# Designing a minibinder against an ACT domain-containing protein

How does a small helical protein hold on to a surface that mixes oily side chains with acids and amides? Covering the nonpolar groups is generally favorable, but polar groups stripped of water need new partners. That is the problem posed by this site on an ACT domain-containing protein from Ferroplasmaceae. The structures and binding effects described here are computed, not measured.

Target sequence: MWDYINKVFDNYPAEKKVVQKMLKIGISVKILYDEPKLFCESIEIKPNSIARAFHVDRRVIVNMIQKIINDPELFDFFSNLEPMSNFENSGSKMGFGVIEIIPTDASMPGIIAGVMNVLAESGISVRQFIADDPDLVDNPRAIIVTTNTITGDVLNGIKKARGVKAVMLL

Starting binder, 78 residues: SRRRAERLAEELLELLDPVIGVSPLLKPLRYQLRQALKQGKVSRAFMRKFARNWEYVRARLSDAERYAGIDAVAERIR

The two are predicted to dock like this:
Amino acid sequence: MWDYINKVFDNYPAEKKVVQKMLKIGISVKILYDEPKLFCESIEIKPNSIARAFHVDRRVIVNMIQKIINDPELFDFFSNLEPMSNFENSGSKMGFGVIEIIPTDASMPGIIAGVMNVLAESGISVRQFIADDPDLVDNPRAIIVTTNTITGDVLNGIKKARGVKAVMLL
Amino acid sequence: SRRRAERLAEELLELLDPVIGVSPLLKPLRYQLRQALKQGKVSRAFMRKFARNWEYVRARLSDAERYAGIDAVAERIR
């Protein structure tokens, strides 16, 4: 799918930028009352609002939508896309631990398993795990939200896990 | 001809309307037919692309969705 999306939008850099942001946020494309529309779950988002937020002309949004609805594979994907909350900035205000992990190579298998083993051995419950997609983001990282903040010993254990370049308690 | 392609598009639209609720994947197909007819852009090239899009969607429908009466549209496209 990522390669297909890139193929469709490679010659349209403004539209590609919008599509990549929609993928990150979870903004879907649906047909409602025989008109194409943008949604965050069930909340309609007007093209002008997206255009302003992403600093593009409204025509970029309209043209991007038309490419999606004219391609049934893209429409099938984007019509099922859903948003998810990200507690990176708010988790500590709720008393959660918020850990940022920078991998040495985000595509290397087993990094997530190694980190989760450290947390599990320390008896720490995970509420959220959010990994950047290395095909969508430069310098991908992961966020782990734990039920309670973690100790320095646990943080050091994560730092020593295979494939972890850096770890920070946020 | 262009007139023949436009008549086919109109017939497909009439056949598609009663089954539009079978799958959300059918809604862009109806939209494409309506926009092409409204804008006078129904051509052989448009109908070939529409037929490819139709086959993609039809192949991804569940057995229950296929059973729900899409055969008339499939027959007319052939």

On the target, the site comprises helical residues Q66, I69, N70, P72, E73, F75 and D76, strand residues I31, E35 and P36, and D34 in a loop. The binder meets it with helices 2 and 3. Each mutant is built on, and compared with, the best design so far, the incumbent. All substitutions are in the binder.

## 1. P28A and K49Q

P28, in binder helix 2, packs against target I31 and F75, while K49 in helix 3 only grazes target N70. Predicted affinity is essentially unchanged, and the starting design stays. A28 keeps the F75 contact but loses I31, against which binder Y31 now packs, perhaps compensating. Q49 makes no lasting contact.

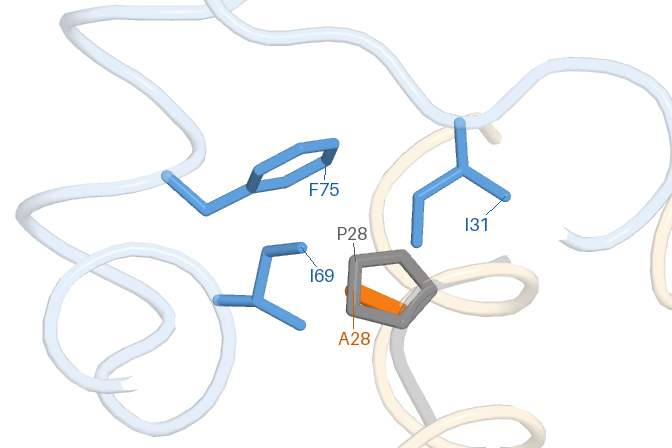
P28A beside target I31, I69 and F75, with the old side chain gray, the new one orange and target residues blue. In every panel, a dashed line is a polar contact in that particular model; the description keeps to bonds found in a majority of the models.

## 2. L25F and R34L

In helix 2, L25 rests on target F75 and D76, and R34 packs and forms a salt bridge with target D34. The mutant is predicted to bind more weakly. F25 keeps the leucine's partners, whereas L34 hardly reaches the aspartate, so the lost charge pair is the likelier cause.

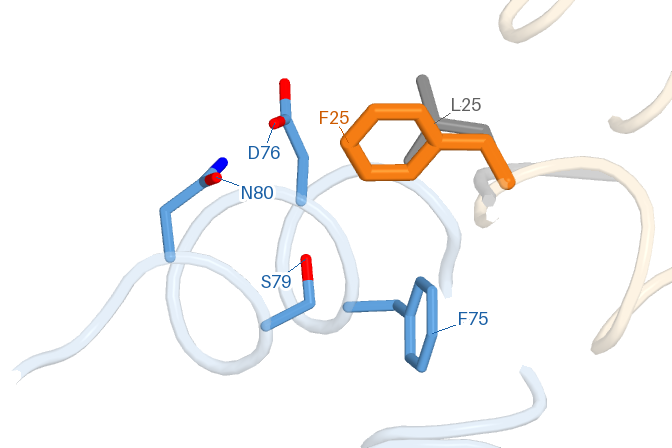
L25F with target F75, D76, S79 and N80.

## 3. Y31I and N53L

Binder Y31 lies against target P36 and I69 and hydrogen-bonds to Q66. N53, in helix 3, bonds to the backbone of target N70 and touches P72. By the model, this mutant is far less likely to bind, and it has no reliable placement on the target. Neither new side chain can hydrogen-bond, which may explain the loss.

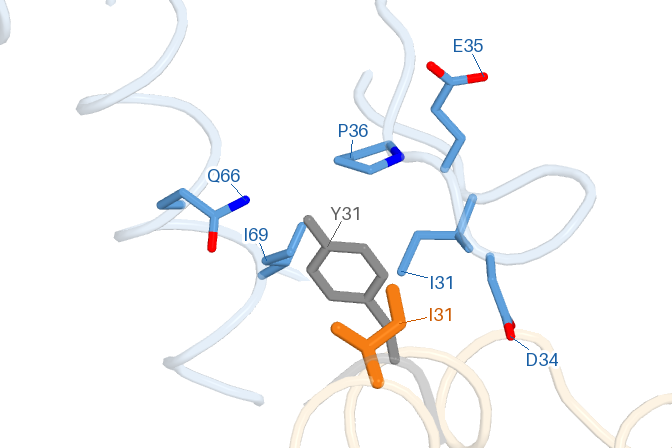
Y31I with target I31, D34, E35, P36, Q66 and I69.

## 4. P24F and P28V

P24 in helix 2 just brushes target F75, and P28 sits against target I31 and F75. Predicted affinity is much lower, with no trustworthy docking. The added bulk may crowd F75, although removing both prolines could also alter the start of the helix.

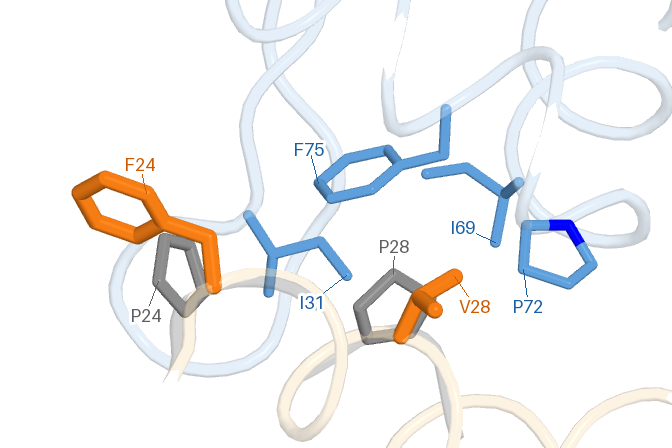
P28V and P24F with target I31, I69, P72 and F75.

## 5. P28F and Y56L

P28 again gives up its place against target I31 and F75, and Y56 in helix 3 its place on target P72 and E73. The pair is expected to hurt badly, and the model cannot settle on a complex. Phenylalanine may be too large at 28, or leucine may cover too little at 56.

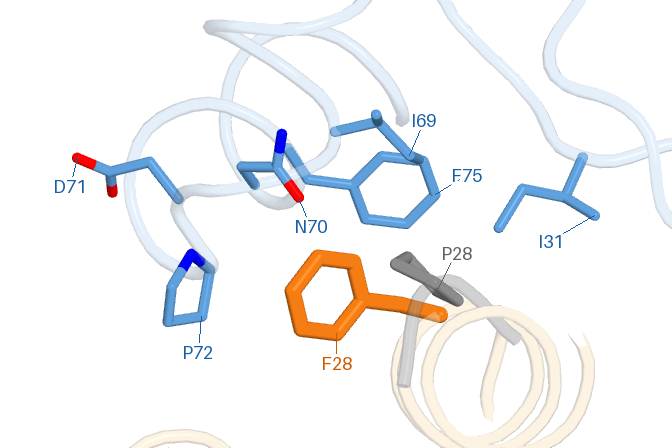
P28F with target I31, I69, N70, D71, P72 and F75.

## 6. P28A and Y56W

The same residues change: P28, against target I31 and F75, and Y56, over target P72 and E73. This mutant is predicted to bind more tightly and becomes the incumbent, with both substitutions carried forward.

W56 keeps the tyrosine's contacts and extends to target D76. A28 touches F75, binder Y31 picks up target I31, and L25 slips off F75. Since P28A made no evident difference in mutant 1, the broader indole ring is the probable source of the gain, though it is not tested alone.

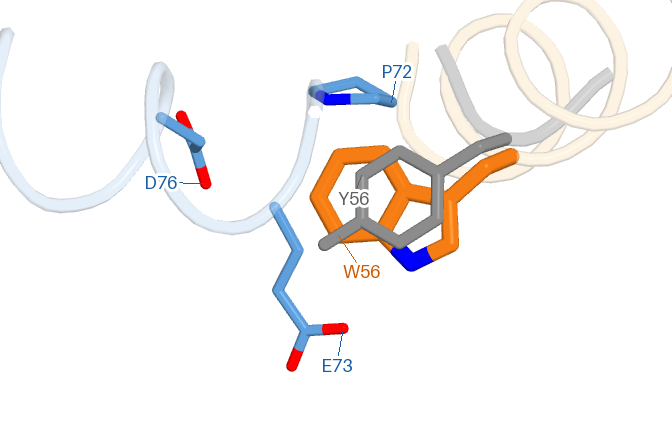
Y56W with target P72, E73 and D76.

## 7. A28F, Y31H, Q32H and R34A

All four sit in helix 2. A28 touches target F75; Y31 spans target I31, P36, Q66 and I69; Q32 bonds to the target's I69 backbone and packs on N70; and R34 pairs with target D34. The mutant is far less likely to bind, by the model, and its position is unresolved. Crowding at 28 and the lost salt bridge are plausible causes, but the effects cannot be separated.

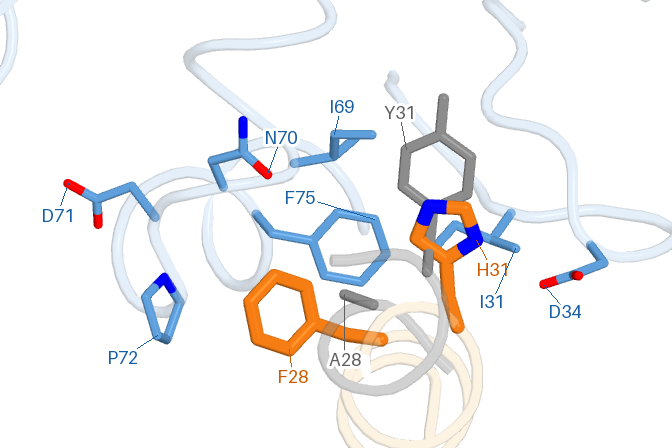
Y31H and A28F with target I31, D34, I69, N70, D71, P72 and F75.

## 8. R30S and N53S

R30 in helix 2 also forms a salt bridge with target D34, and N53 bonds to the target's N70 backbone. Predicted affinity is lower. S30 no longer holds the target, S53 retains only packing on P72, and binder K27 leaves target I31. Serine seems too short to replace either polar interaction.

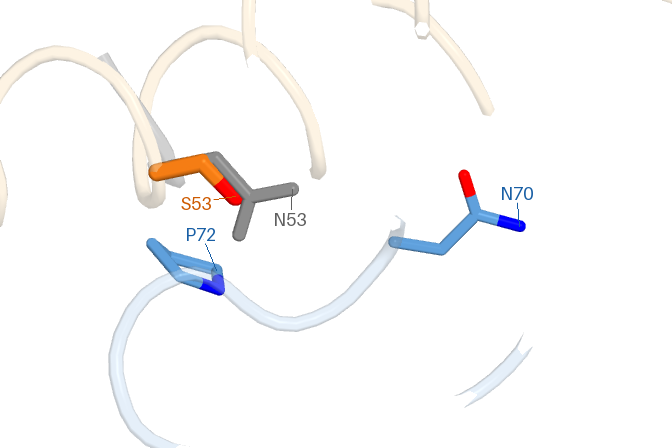
N53S with target N70 and P72.

## 9. P24I, Y31R, Q32E and R34Q

P24 lies at the edge of target F75, Y31 covers the patch around target P36 and I69, Q32 bonds to that isoleucine's backbone, and R34 pairs with target D34. These substitutions are predicted to destabilize the complex severely, leaving no credible arrangement. The aromatic ring and a salt bridge are gone, and glutamate cannot donate a hydrogen bond as glutamine does. Any of these could matter.

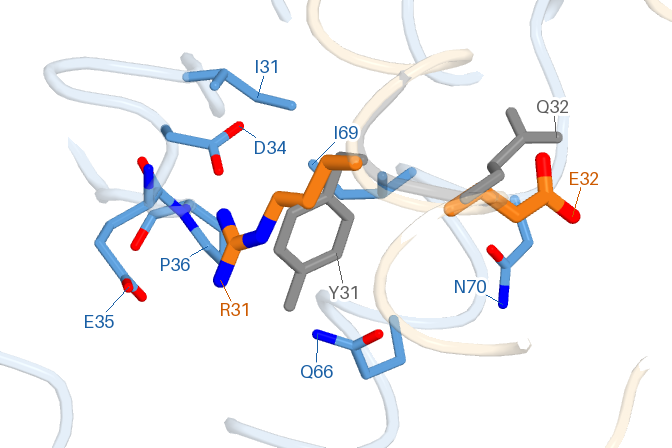
Y31R and Q32E, with the mutant laid onto the incumbent's pose, beside target I31, D34, E35, P36, Q66, I69 and N70.

## 10. A28W and Q32L

A28 rests on target F75, and Q32, one helical turn along, contacts target I69 and N70. The mutant is predicted to bind much more weakly.

W28 does make new contacts, packing on target I69, P72 and F75 and bonding to the I69 backbone, and binder L25 regains F75. But L32 only skims the target, and binder N53 loses its hold on both N70 and P72. The indole appears to win its contacts by wedging its neighbors away.

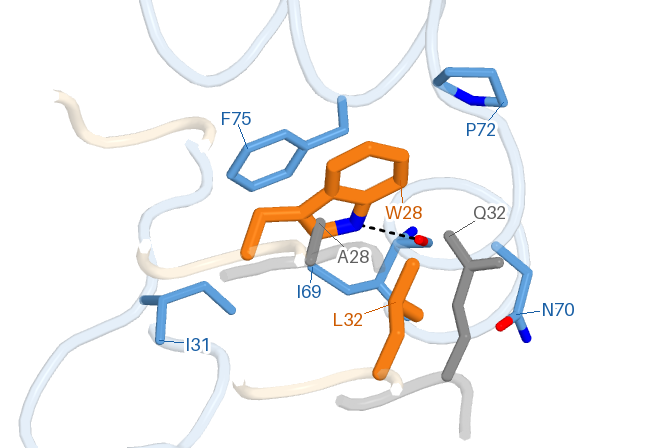
A28W and Q32L with target I31, I69, N70, P72 and F75.

## 11. R30D and N53E

Acids replace R30, the partner of target D34, and N53, which bonds to the target's N70 backbone. Predicted affinity falls sharply, and no dependable complex emerges. An aspartate at 30 would face a like charge, so repulsion is a reasonable suspect, along with the lost hydrogen bond at 53.

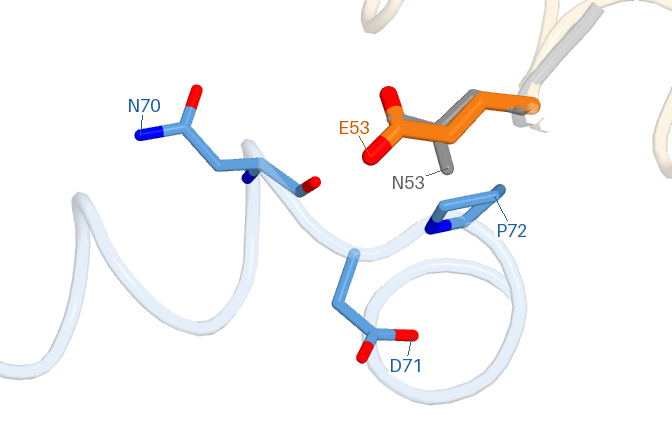
N53E, with the mutant laid onto the incumbent's pose, beside target N70, D71 and P72.

## 12. K38R and K49Q

K38 in helix 2 has no persistent contact with the target, and K49 merely grazes target N70. The mutant is about as likely to bind, by the model, so the incumbent stands. Neither new side chain engages the target, as one would expect of peripheral positions.

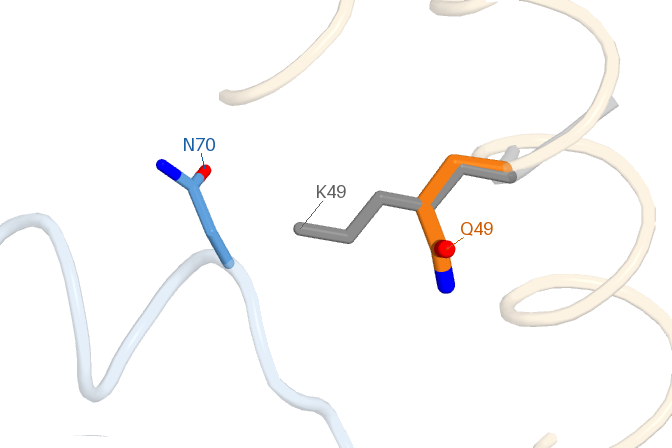
K49Q with target N70.

## 13. A5S, D17S, V22Y and A28G

A5 and D17 in helix 1 and V22 in the following loop make no steady target contacts, while A28 packs on target F75. Predicted affinity barely moves, and nothing is carried forward. The first three positions remain out of contact, and G28 lightly brushes target I31, I69 and F75. Position 28 apparently tolerates losing a side chain better than gaining a large one.

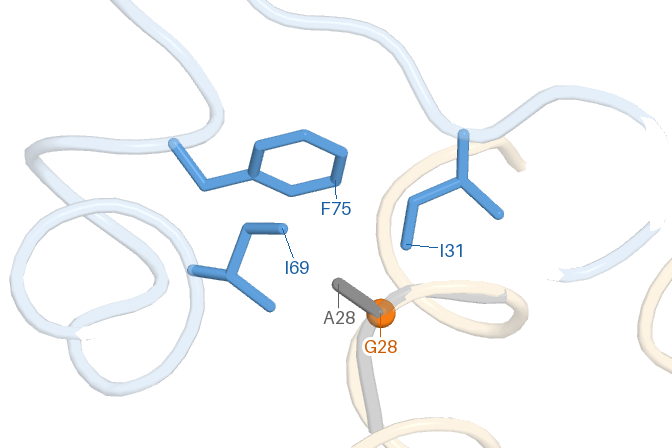
A28G with target I31, I69 and F75.

## 14. K49M and N53L

Both lie in helix 3, K49 at the fringe of target N70 and N53 bonded to its backbone. The substitutions are expected to hurt greatly, and the model finds no convincing binding mode. Position 49 has already accepted glutamine, so suspicion falls on L53, which may cover a backbone polar group without satisfying it.

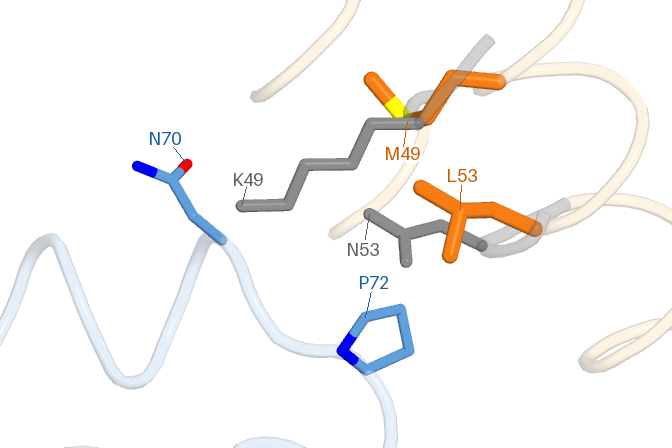
N53L and K49M with target N70 and P72.

## 15. N53D and V57N

N53 contacts target N70 and P72, and V57, a turn further along helix 3, lightly touches P72. Predicted binding is far weaker, with the binder's placement uncertain. Aspartate lacks the amide's hydrogen-bond donor, and asparagine at 57 puts a polar group beside a nonpolar proline ring. This mutant alone cannot tell us which matters.

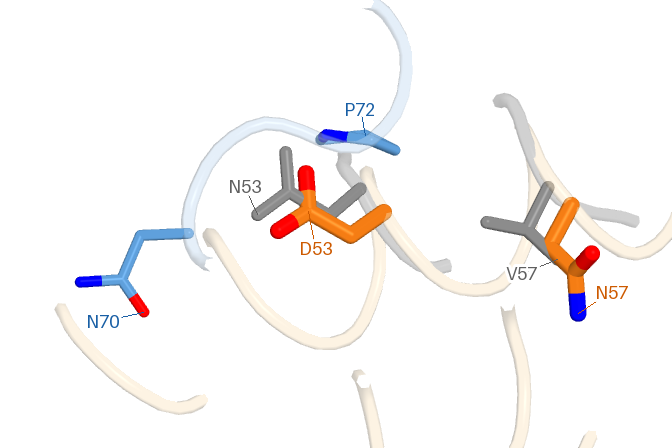
N53D and V57N with target N70 and P72.

## 16. Q32V and N53D

Q32 and N53 hydrogen-bond to the target backbone, at I69 and N70 respectively. Predicted affinity is higher, and the mutant becomes the incumbent with both substitutions.

Both original bonds disappear. V32 packs on target I69 and N70, D53 keeps P72, and binder K49 now bonds to the N70 backbone. R34 loses its packing on target D34 but keeps the salt bridge. Valine's compact nonpolar surface may suit I69, while the lysine stands in for the asparagine. Aspartate is therefore tolerable at 53 in this setting, which points to V57N, or the combination, in mutant 15.

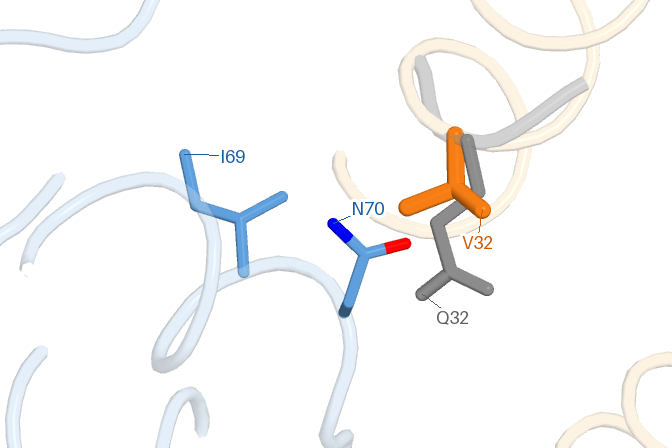
Q32V with target I69 and N70.

## 17. R34H and W56Y

R34 forms its salt bridge with target D34, and W56 lies across target P72, E73 and D76. The mutant is predicted to bind more weakly. H34 offers the aspartate only a hydrogen bond, and Y56 falls short of D76. Binder Y31 adds packing on target D34, apparently too little to offset the lost charge and ring area.

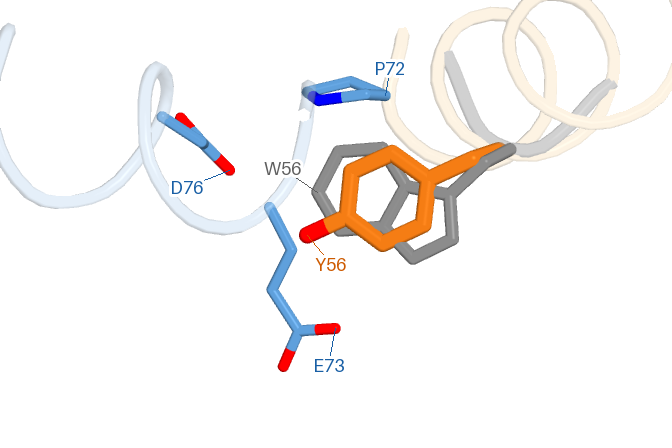
W56Y with target P72, E73 and D76.

## 18. Q35R, D53N, A64P and A74V

D53 packs on target P72, while Q35 in helix 2 and A64 and A74 in helix 4 have no stable target contacts. Together, the substitutions are predicted to stabilize the complex, and all four are kept.

R35 packs against target Q66 and hydrogen-bonds to it. The restored N53 regains the N70 backbone bond as K49 releases it, and binder P24 settles on target F75. P64 and V74 remain out of contact. Arginine's reach and the returning amide are plausible contributors, but neither is isolated.

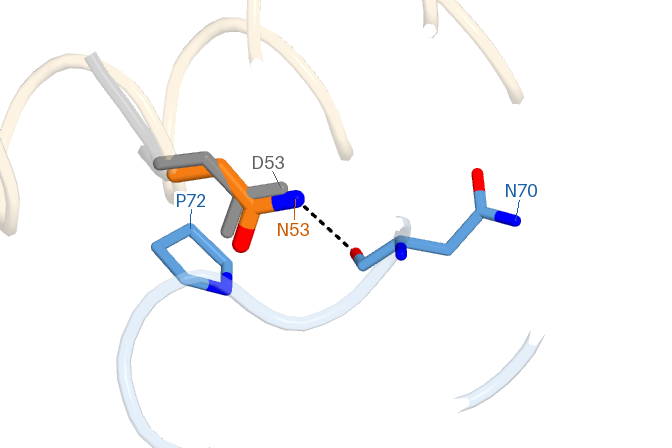
D53N with target N70 and P72.

## The resulting design

Mutant 18 is the best overall. It differs from the start by P28A, Q32V, Q35R, Y56W, A64P and A74V, has a confidently modelled interface, and is predicted to bind far more tightly.

Final sequence: SRRRAERLAEELLELLDPVIGVSPLLKALRYVLRRALKQGKVSRAFMRKFARNWEWVRARLSDPERYAGIDAVVERIR

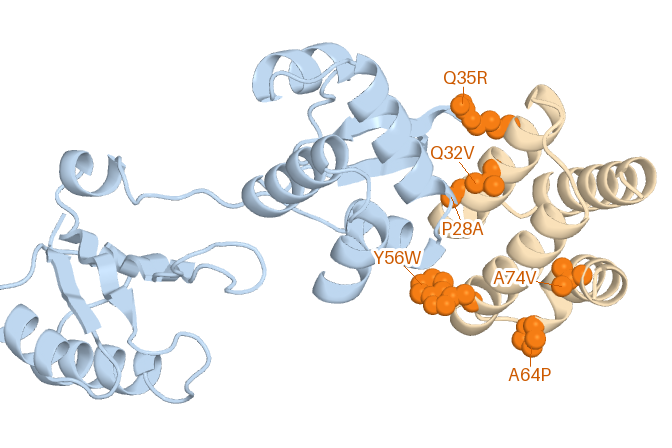
The whole final complex, with the target pale blue, the binder pale orange and side chains that differ from the start shown as orange spheres.

## What this target wants from a binder

Because every mutant combines substitutions, these preferences are inferences. On binder helix 2, the predictions favor tyrosine at 31, spanning target I31, P36 and I69 and bonding to Q66, with arginines at 30 and 34 to pair with target D34. They favor a small residue at 28 beside target F75, a compact valine at 32 against I69 and N70, and an arginine at 35 reaching Q66. Binder P24, L25 and K27 complete the packing.

On helix 3, they favor tryptophan at 56 across target P72, E73 and D76, with nonpolar V57 beside it. The target's N70 backbone appears to want a hydrogen-bond donor, supplied by binder N53 or, alongside D53 and V32, by K49.

The predictions argue against bulk at 28, leucine at 53, replacing the tyrosine at 31, and removing positive charge near target D34. New contacts are no gain if they cost those already holding the complex together.